# Designing a minibinder against a ChaN domain protein

The target is the haem-binding uptake Tiki superfamily ChaN domain-containing protein from Enterobacterales.

Target sequence: MKLWVFVAALMLAACSHSPVNSPARPIDAAALPGKITDLHTGQSLTPAQLLERLAAAPRLIVGEKHDNPDHHRVELWLIQRLPQQRPQGSLLLEMINPDQQARVDALQQQWQNGKTTSHDDLPAQLGWKAGWPWSQYGALVTAALAAPYPLMSANLDRSEIMAFYQHPQLPPGVVSTSAAVRQALATTIEQAHGGKLDAPQLQAMVAIQQQRDRRMAQRLLAAPTPSLLIVGAYHASKVVGVPLHIEDMQPAVKPAVLMLVEPGAEVSKAHADYQWVLPAAH

Starting binder: DDRLDLLFDLLDDLFEFLYRNFSSDSEDGRRRLREFKSDQARKIKRGGFTFDDFRFVYNLKFLDPRDFSPDKRKRFFRIYDFFKKNL

Predicted structure:
Amino acid sequence: MKLWVFVAALMLAACSHSPVNSPARPIDAAALPGKITDLHTGQSLTPAQLLERLAAAPRLIVGEKHDNPDHHRVELWLIQRLPQQRPQGSLLLEMINPDQQARVDALQQQWQNGKTTSHDDLPAQLGWKAGWPWSQYGALVTAALAAPYPLMSANLDRSEIMAFYQHPQLPPGVVSTSAAVRQALATTIEQAHGGKLDAPQLQAMVAIQQQRDRRMAQRLLAAPTPSLLIVGAYHASKVVGVPLHIEDMQPAVKPAVLMLVEPGAEVSKAHADYQWVLPAAH
Amino acid sequence: DDRLDLLFDLLDDLFEFLYRNFSSDSEDGRRRLREFKSDQARKIKRGGFTFDDFRFVYNLKFLDPRDFSPDKRKRFFRIYDFFKKNL
Repeated sequence: MKLWVFVAALMLAACSHSPVNSPARPIDAAALPGKITDLHTGQSLTPAQLLERLAAAPRLIVGEKHDNPDHHRVELWLIQRLPQQRPQGSLLLEMINPDQQARVDALQQQWQNGKTTSHDDLPAQLGWKAGWPWSQYGALVTAALAAPYPLMSANLDRSEIMAFYQHPQLPPGVVSTSAAVRQALATTIEQAHGGKLDAPQLQAMVAIQQQRDRRMAQRLLAAPTPSLLIVGAYHASKVVGVPLHIEDMQPAVKPAVLMLVEPGAEVSKAHADYQWVLPAAH
Repeated sequence: DDRLDLLFDLLDDLFEFLYRNFSSDSEDGRRRLREFKSDQARKIKRGGFTFDDFRFVYNLKFLDPRDFSPDKRKRFFRIYDFFKKNL
């Protein structure tokens, strides 16, 4: 197939819509609200001081509240700024499943080779899952697709989650899969579902949570460093999440954890290394 | 299971609508939500899906509600109850 045919197809797509995936403007750190704390020392940090600390870590996990746009803005800022501190090795997202990886790789290769900016149909080209609103994640994903380092899946496919829902199975482990961790997960999952789960469903949800955390740990450990994993807060938690699965797999590896939280949902040094309290979503 | 693909698509549309309208307190916003979920219920019934089919897909899509505020969780609970009553 000739290269000019490939370019012509891209130009036809370019004629239909305003660019939705234009490079986001650099986020000014002074425009980022909230308070940053080093949870081990209690020290308040500026965004620049936080960035310096995070850039030194070979593996970084950021825990978000999925419905908070200020959390997405901080994550976009990190994606923009971390590569200016040192060569970034990879970015991993909970929001991308393994069955999307080939499409992601193809788009990254096209964009790195100077191909056109995608239009409003970028979610369709990615097979983007509608459960992750593009209005909230599109800028972040577009910045990641433009990056010279791999954007990687970190989750389970729908078929894998369906299988574990029907036949719950825990991953192997001692620390991550302990009775205490499973009970802590069961308690918060049950409460958050508002009593809509029966006992088999709760067991399945706990198993699925653990299998997702194990997958994210496996992907983070295998990814080119320095690596950044963006996940929901419970996946980032040192008490129940990915860091415990890493402890079972490679106990010498200690990822840095930044927790993005809302007021009233502050965490401790048991959960994360750094905390950024940002305004509640509204 | 290819049989449930349409139901996954319908619930994707519903959850996207909820995300876009979480902050809406206007009467117009509340009316749009009532109309949209009623329309989704008719589509689910027309597709021959049961409440058990809905519940399975709903649980897979509402996998981790801990990442949402208590108020947003309550909106999902009301959606669950609506379909339990209307399917």

Nothing here is measured in a lab: every structure and every outcome is a computed prediction.

## Step 1: L18V/P65I

The L18V/P65I variant is predicted to bind the target better than the starting design. Binder position 18, in helix 1, has no consistent contact before or after. P65, in helix 3, rests against target A192 and H193, whereas isoleucine finds no steady partner. Meanwhile, binder D9 and D12 gain salt bridges to target R158.

Replacing proline restores a backbone NH and may let the helix settle differently, but the two mutations cannot be judged separately. Both enter the baseline, the best design so far.

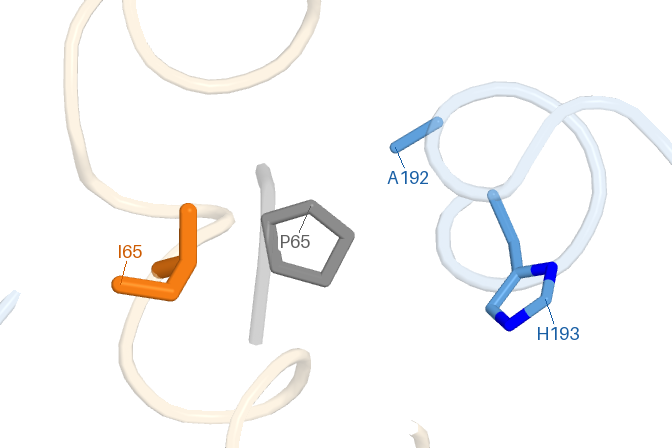
P65I near target A192 and H193, with the old side chain gray, the new one orange and target residues blue. Each close-up shows one of several predicted models, with close polar atoms joined by dashes; the discussion ignores those that don't recur across predictions.

## Step 2: F62L

Here is what F62L does to this binder: it raises predicted affinity. In helix 3, phenylalanine lies against target A192 and H193, while leucine keeps only H193. In helix 1, binder L4 now reaches target R158 and S159, and binder D12 hydrogen-bonds to the backbone of target G131.

A smaller, more flexible hydrophobic side chain may seat more easily beside H193. F62L is carried forward.

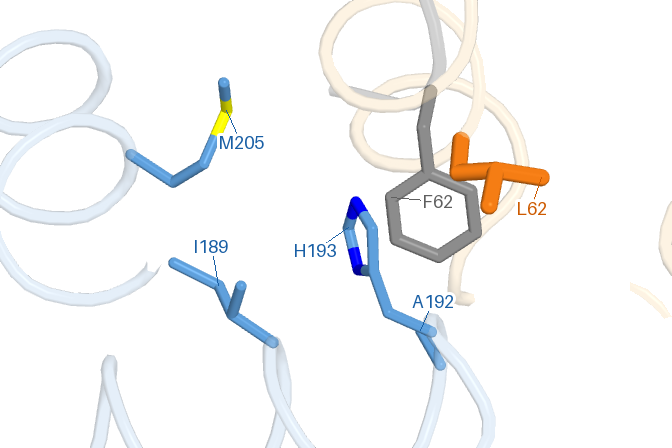
F62L with target I189, A192, H193 and M205.

## Step 3: D9H/L60W/D64Y

Computed for D9H/L60W/D64Y: far weaker binding to the target. In the baseline, binder D9 pairs with target R158, and L60 touches target I161. Binder D64 pairs with target R212, despite lying near the like-charged target E94.

The variant has no reliable bound arrangement, so its contacts cannot be read. Removing two acids while adding two bulky rings to helix 3 could spoil both charge pairing and fit, though no one mutation can be blamed. The baseline stays.

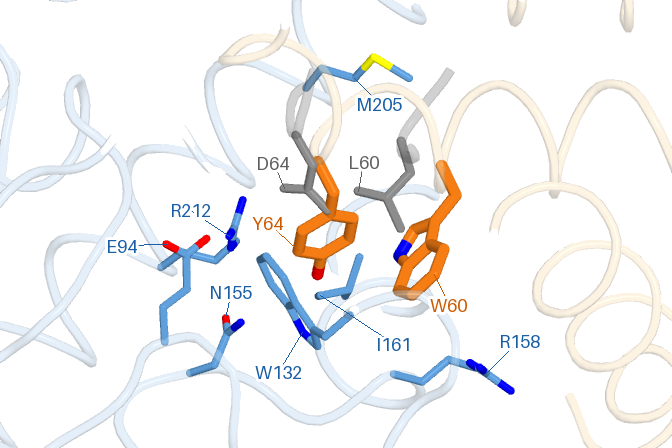
D64Y and L60W amid target E94, W132, R158, I161, M205 and R212.

## Step 4: K72Q

With K72Q, the binder is likely much poorer than the baseline. K72, in helix 4, forms a salt bridge with target D67 and touches target H282, although it also sits near the positive target K65.

Glutamine removes the charge, and the variant cannot be placed on the target with confidence. It may make a poor partner for target D67, but this does not establish that the position needs a positive charge. K72Q is dropped.

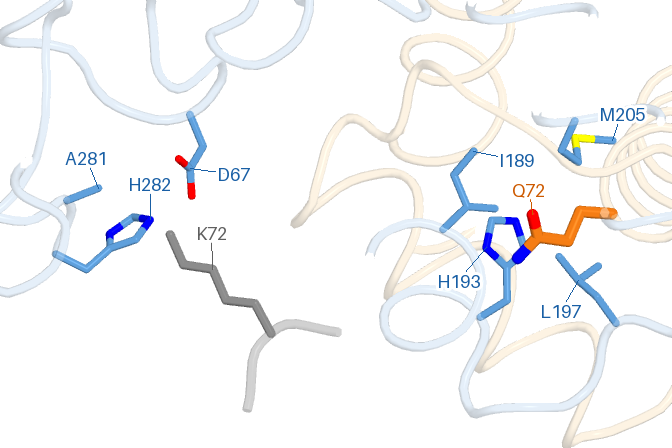
K72Q, laid onto the baseline's pose, with target D67, A281 and H282.

## Step 5: Y19F/L63R

Bearing Y19F/L63R, the binder is expected to bind much less strongly. Binder Y19 touches target D67, and phenylalanine keeps that contact while adding target P133 and Q136. In helix 3, L63 nestles against target I189, H193 and M205. Arginine gives up this packing and brings its charge close to target R212.

Lost hydrophobic contact plus repulsion makes L63R the likelier culprit, although it is not tested alone. Neither mutation is kept.

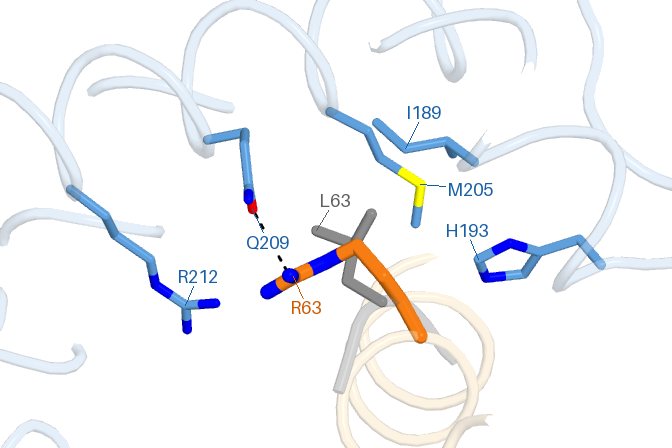
L63R among target I189, H193, M205, Q209 and R212.

## Step 6: E16A

E16A, in helix 1, has a roughly neutral influence on predicted binding. Glutamate only grazes target P133, and alanine instead touches target A130, so the acid appears to contribute little.

The contacts that binder L4 and D12 gained in step 2 disappear without a clear penalty, which suggests they are dispensable. The baseline retains E16.

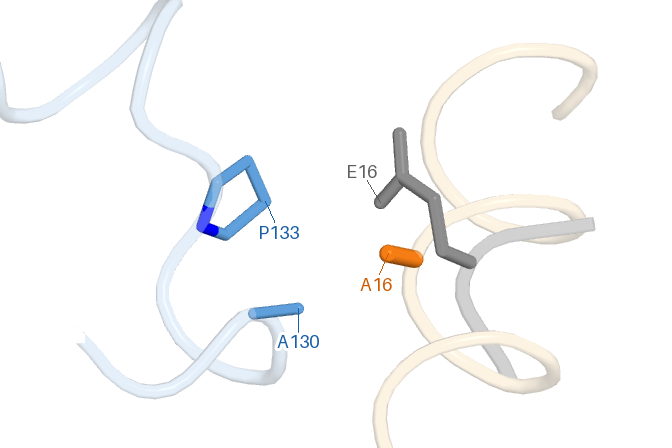
E16A beside target A130 and P133.

## Step 7: L4D/D5A/L60W

The L4D/D5A/L60W variant is predicted to bind far worse. Binder L4 lies against target R158, S159 and M162, and aspartate retains only M162. Alanine at position 5 forfeits a salt bridge to target R158. Tryptophan at 60 keeps the contact with target I161 and adds M205.

Helix 1 thus loses both packing and charge pairing, which could explain the decline. L60W now appears in two much poorer variants, but never alone, so crowding there remains a suspicion. All three are discarded.

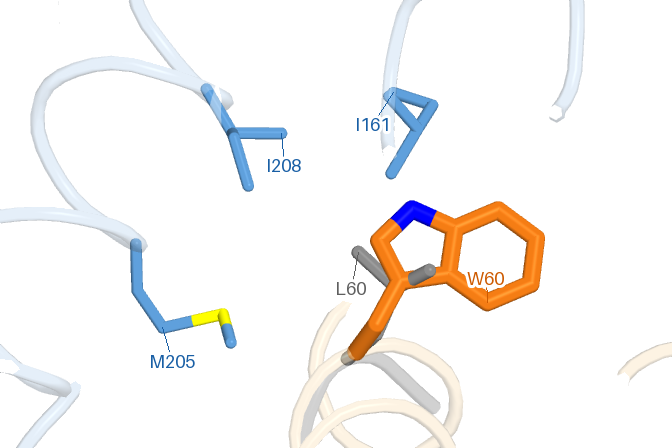
L60W with target I161, M205 and I208.

## Step 8: F36K/L62F/R73Q

Together, F36K/L62F/R73Q sharply lower predicted affinity. In the baseline, binder F36 in helix 2 has no regular target contact, L62 touches target H193, and R73 in helix 4 just brushes target A192. No dependable complex emerges for the variant.

L62F reverses the favorable mutation of step 2, and lysine at 36 might disturb the binder's own hydrophobic packing. Their shares, and that of R73Q, are unresolved. The baseline is unchanged.

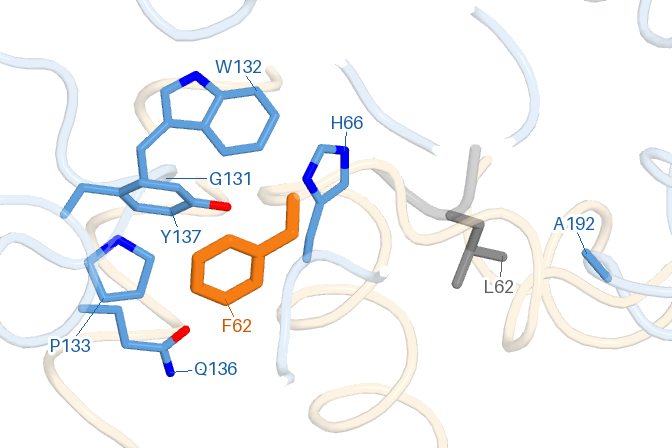
L62F, laid onto the baseline's pose, with target residues including H66, W132, P133 and A192.

## Step 9: N59S/L62N/F77N

The calculation for N59S/L62N/F77N gives much weaker binding. All three original binder residues touch target H193. N59 also hydrogen-bonds to it through the backbone and reaches target L197 and M205, while F77 covers target A192 and G194.

Afterward, S59 touches only target Q201, neither new asparagine holds a contact, and the binder shifts on the target. Small polar side chains probably cannot replace the packing around H193. None is carried forward.

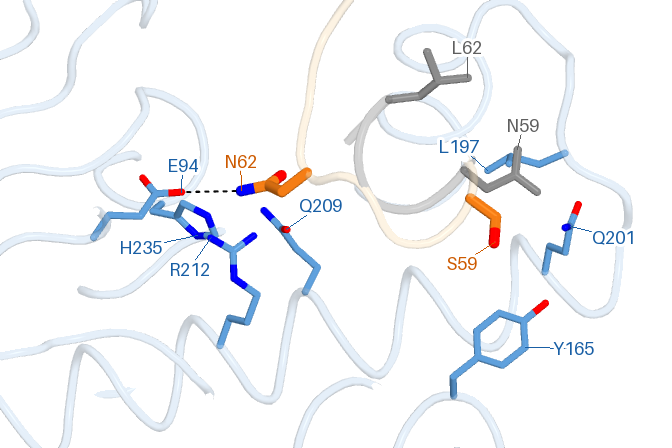
N59S and L62N, with target residues including Y165, L197, Q201 and R212.

## Step 10: Y80N

Y80N likely makes a far poorer binder than the baseline. Y80, in helix 4, makes only glancing contact with target K196, and asparagine makes no lasting contact. Elsewhere, binder K72 loses its salt bridge to target D67.

So small a direct contact hardly explains so large an effect. The ring may help position helix 4, but that is an inference. Tyrosine stays.

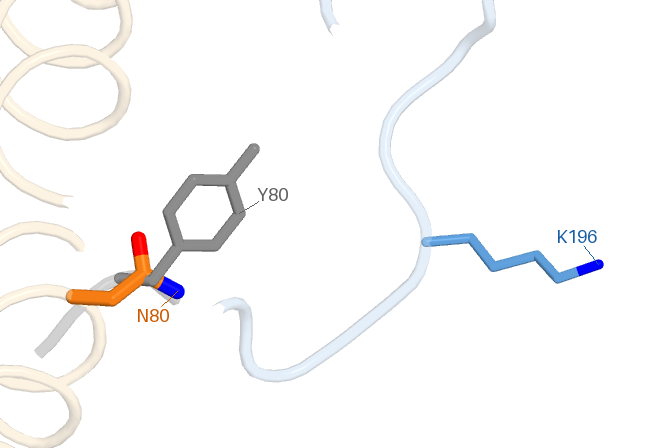
Y80N near target K196.

## Step 11: D1S/K72S/F77L

Carrying D1S/K72S/F77L, the binder is expected to bind more strongly. Position 1 stays clear of the target. S72 replaces the salt bridge to target D67 with a hydrogen bond, and the repulsion from target K65 is gone. L77 keeps target H193 while releasing A192 and G194. Binder Y19 also gains a hydrogen bond to target Q136.

Compare step 4: glutamine and serine are both neutral, so losing the charge cannot be the whole story at position 72. Serine's short reach may suit target D67 better, or the accompanying mutations may compensate. All three join the baseline.

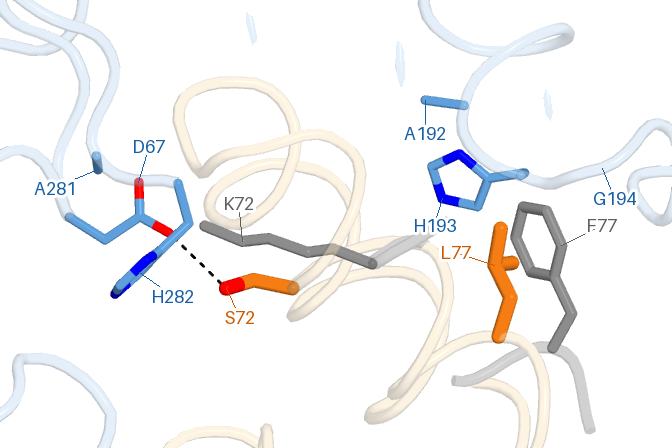
F77L and K72S with target D67, A192, H193, G194 and H282.

## Step 12: D12S

D12S, in helix 1, disfavors binding in the prediction. Aspartate lies against target A130 and G131 and forms a salt bridge with target R158. Serine retains only the A130 contact.

Either the missing charge or the shorter side chain could account for the loss. The baseline keeps D12.

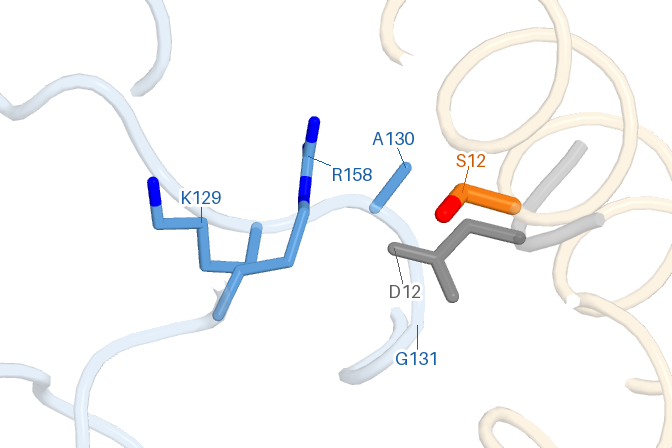
D12S with target K129, A130, G131 and R158.

## Step 13: D12N/R55T

The D12N/R55T variant is also predicted to bind worse. Asparagine preserves the contacts with target A130 and G131 but loses the salt bridge to R158. Binder position 55, in helix 3, only skims target Q201 with either side chain.

Asparagine is close to aspartate in size, so steps 12 and 13 together point to the negative charge, although R55T may contribute here. Neither mutation is adopted.

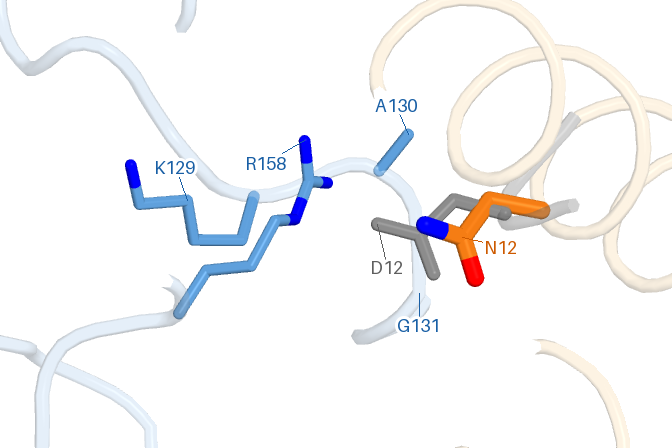
D12N with target K129, A130, G131 and R158.

## Step 14: R20E/F22V/N59Q

R20E/F22V/N59Q leaves predicted affinity about the same. Binder R20 has no stable contact, whereas glutamate hydrogen-bonds to target S135. Loop position 22 remains off the interface. Q59 keeps the backbone hydrogen bond to target H193 and the packing against H193 and L197, but loses M205.

Glutamine seems to preserve most of asparagine's role, and the added hydrogen bond brings no evident net gain. The baseline stands.

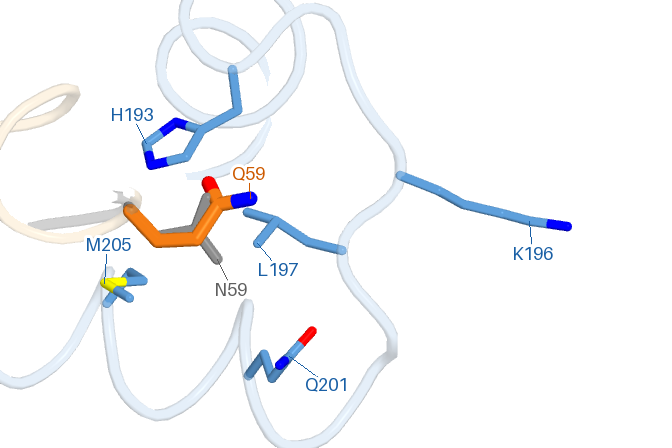
N59Q with target H193, K196, L197, Q201 and M205.

## The final design

The best design comes from step 11 and carries D1S/L18V/F62L/P65I/K72S/F77L. It is predicted to bind far better than the starting binder, with a confidently modelled interface.

Final binder: SDRLDLLFDLLDDLFEFVYRNFSSDSEDGRRRLREFKSDQARKIKRGGFTFDDFRFVYNLKLLDIRDFSPDSRKRFLRIYDFFKKNL

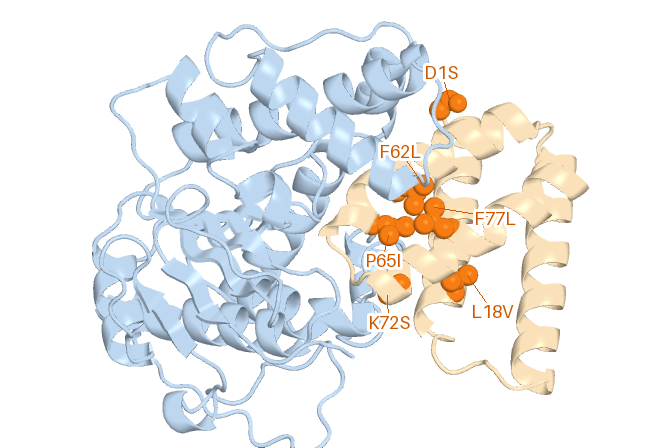
The final complex, with the target pale blue, the binder pale orange and side chains that differ from the start as orange spheres.

## What this target wants from a binder

The predictions favor a hydrophobic face on helix 3. Binder F56, L60 and L63 together cover target I161, M162, Y165, I189, M205 and I208. Beside target H193, leucine is preferred to phenylalanine at binder position 62, leucine is accommodated at 77, and an amide side chain fits at 59.

They also favor acids facing the target's arginines: binder D5, D9 and D12 at R158, and D64 at R212. The evidence is clearest for D12.

Polar contacts complete the modelled interface, though most are not tested individually. Binder R66 hydrogen-bonds to target T188, binder D67 to target H66, A233 and Y234, and binder Y19 to target Q136. Binder S69 and S72 both engage target D67.

The predictions argue against glutamine at 72, asparagine at 80 and removing the charge at 12. On the weaker evidence of combined mutations, they also discourage arginine at 63, tryptophan at 60 and small polar replacements around target H193.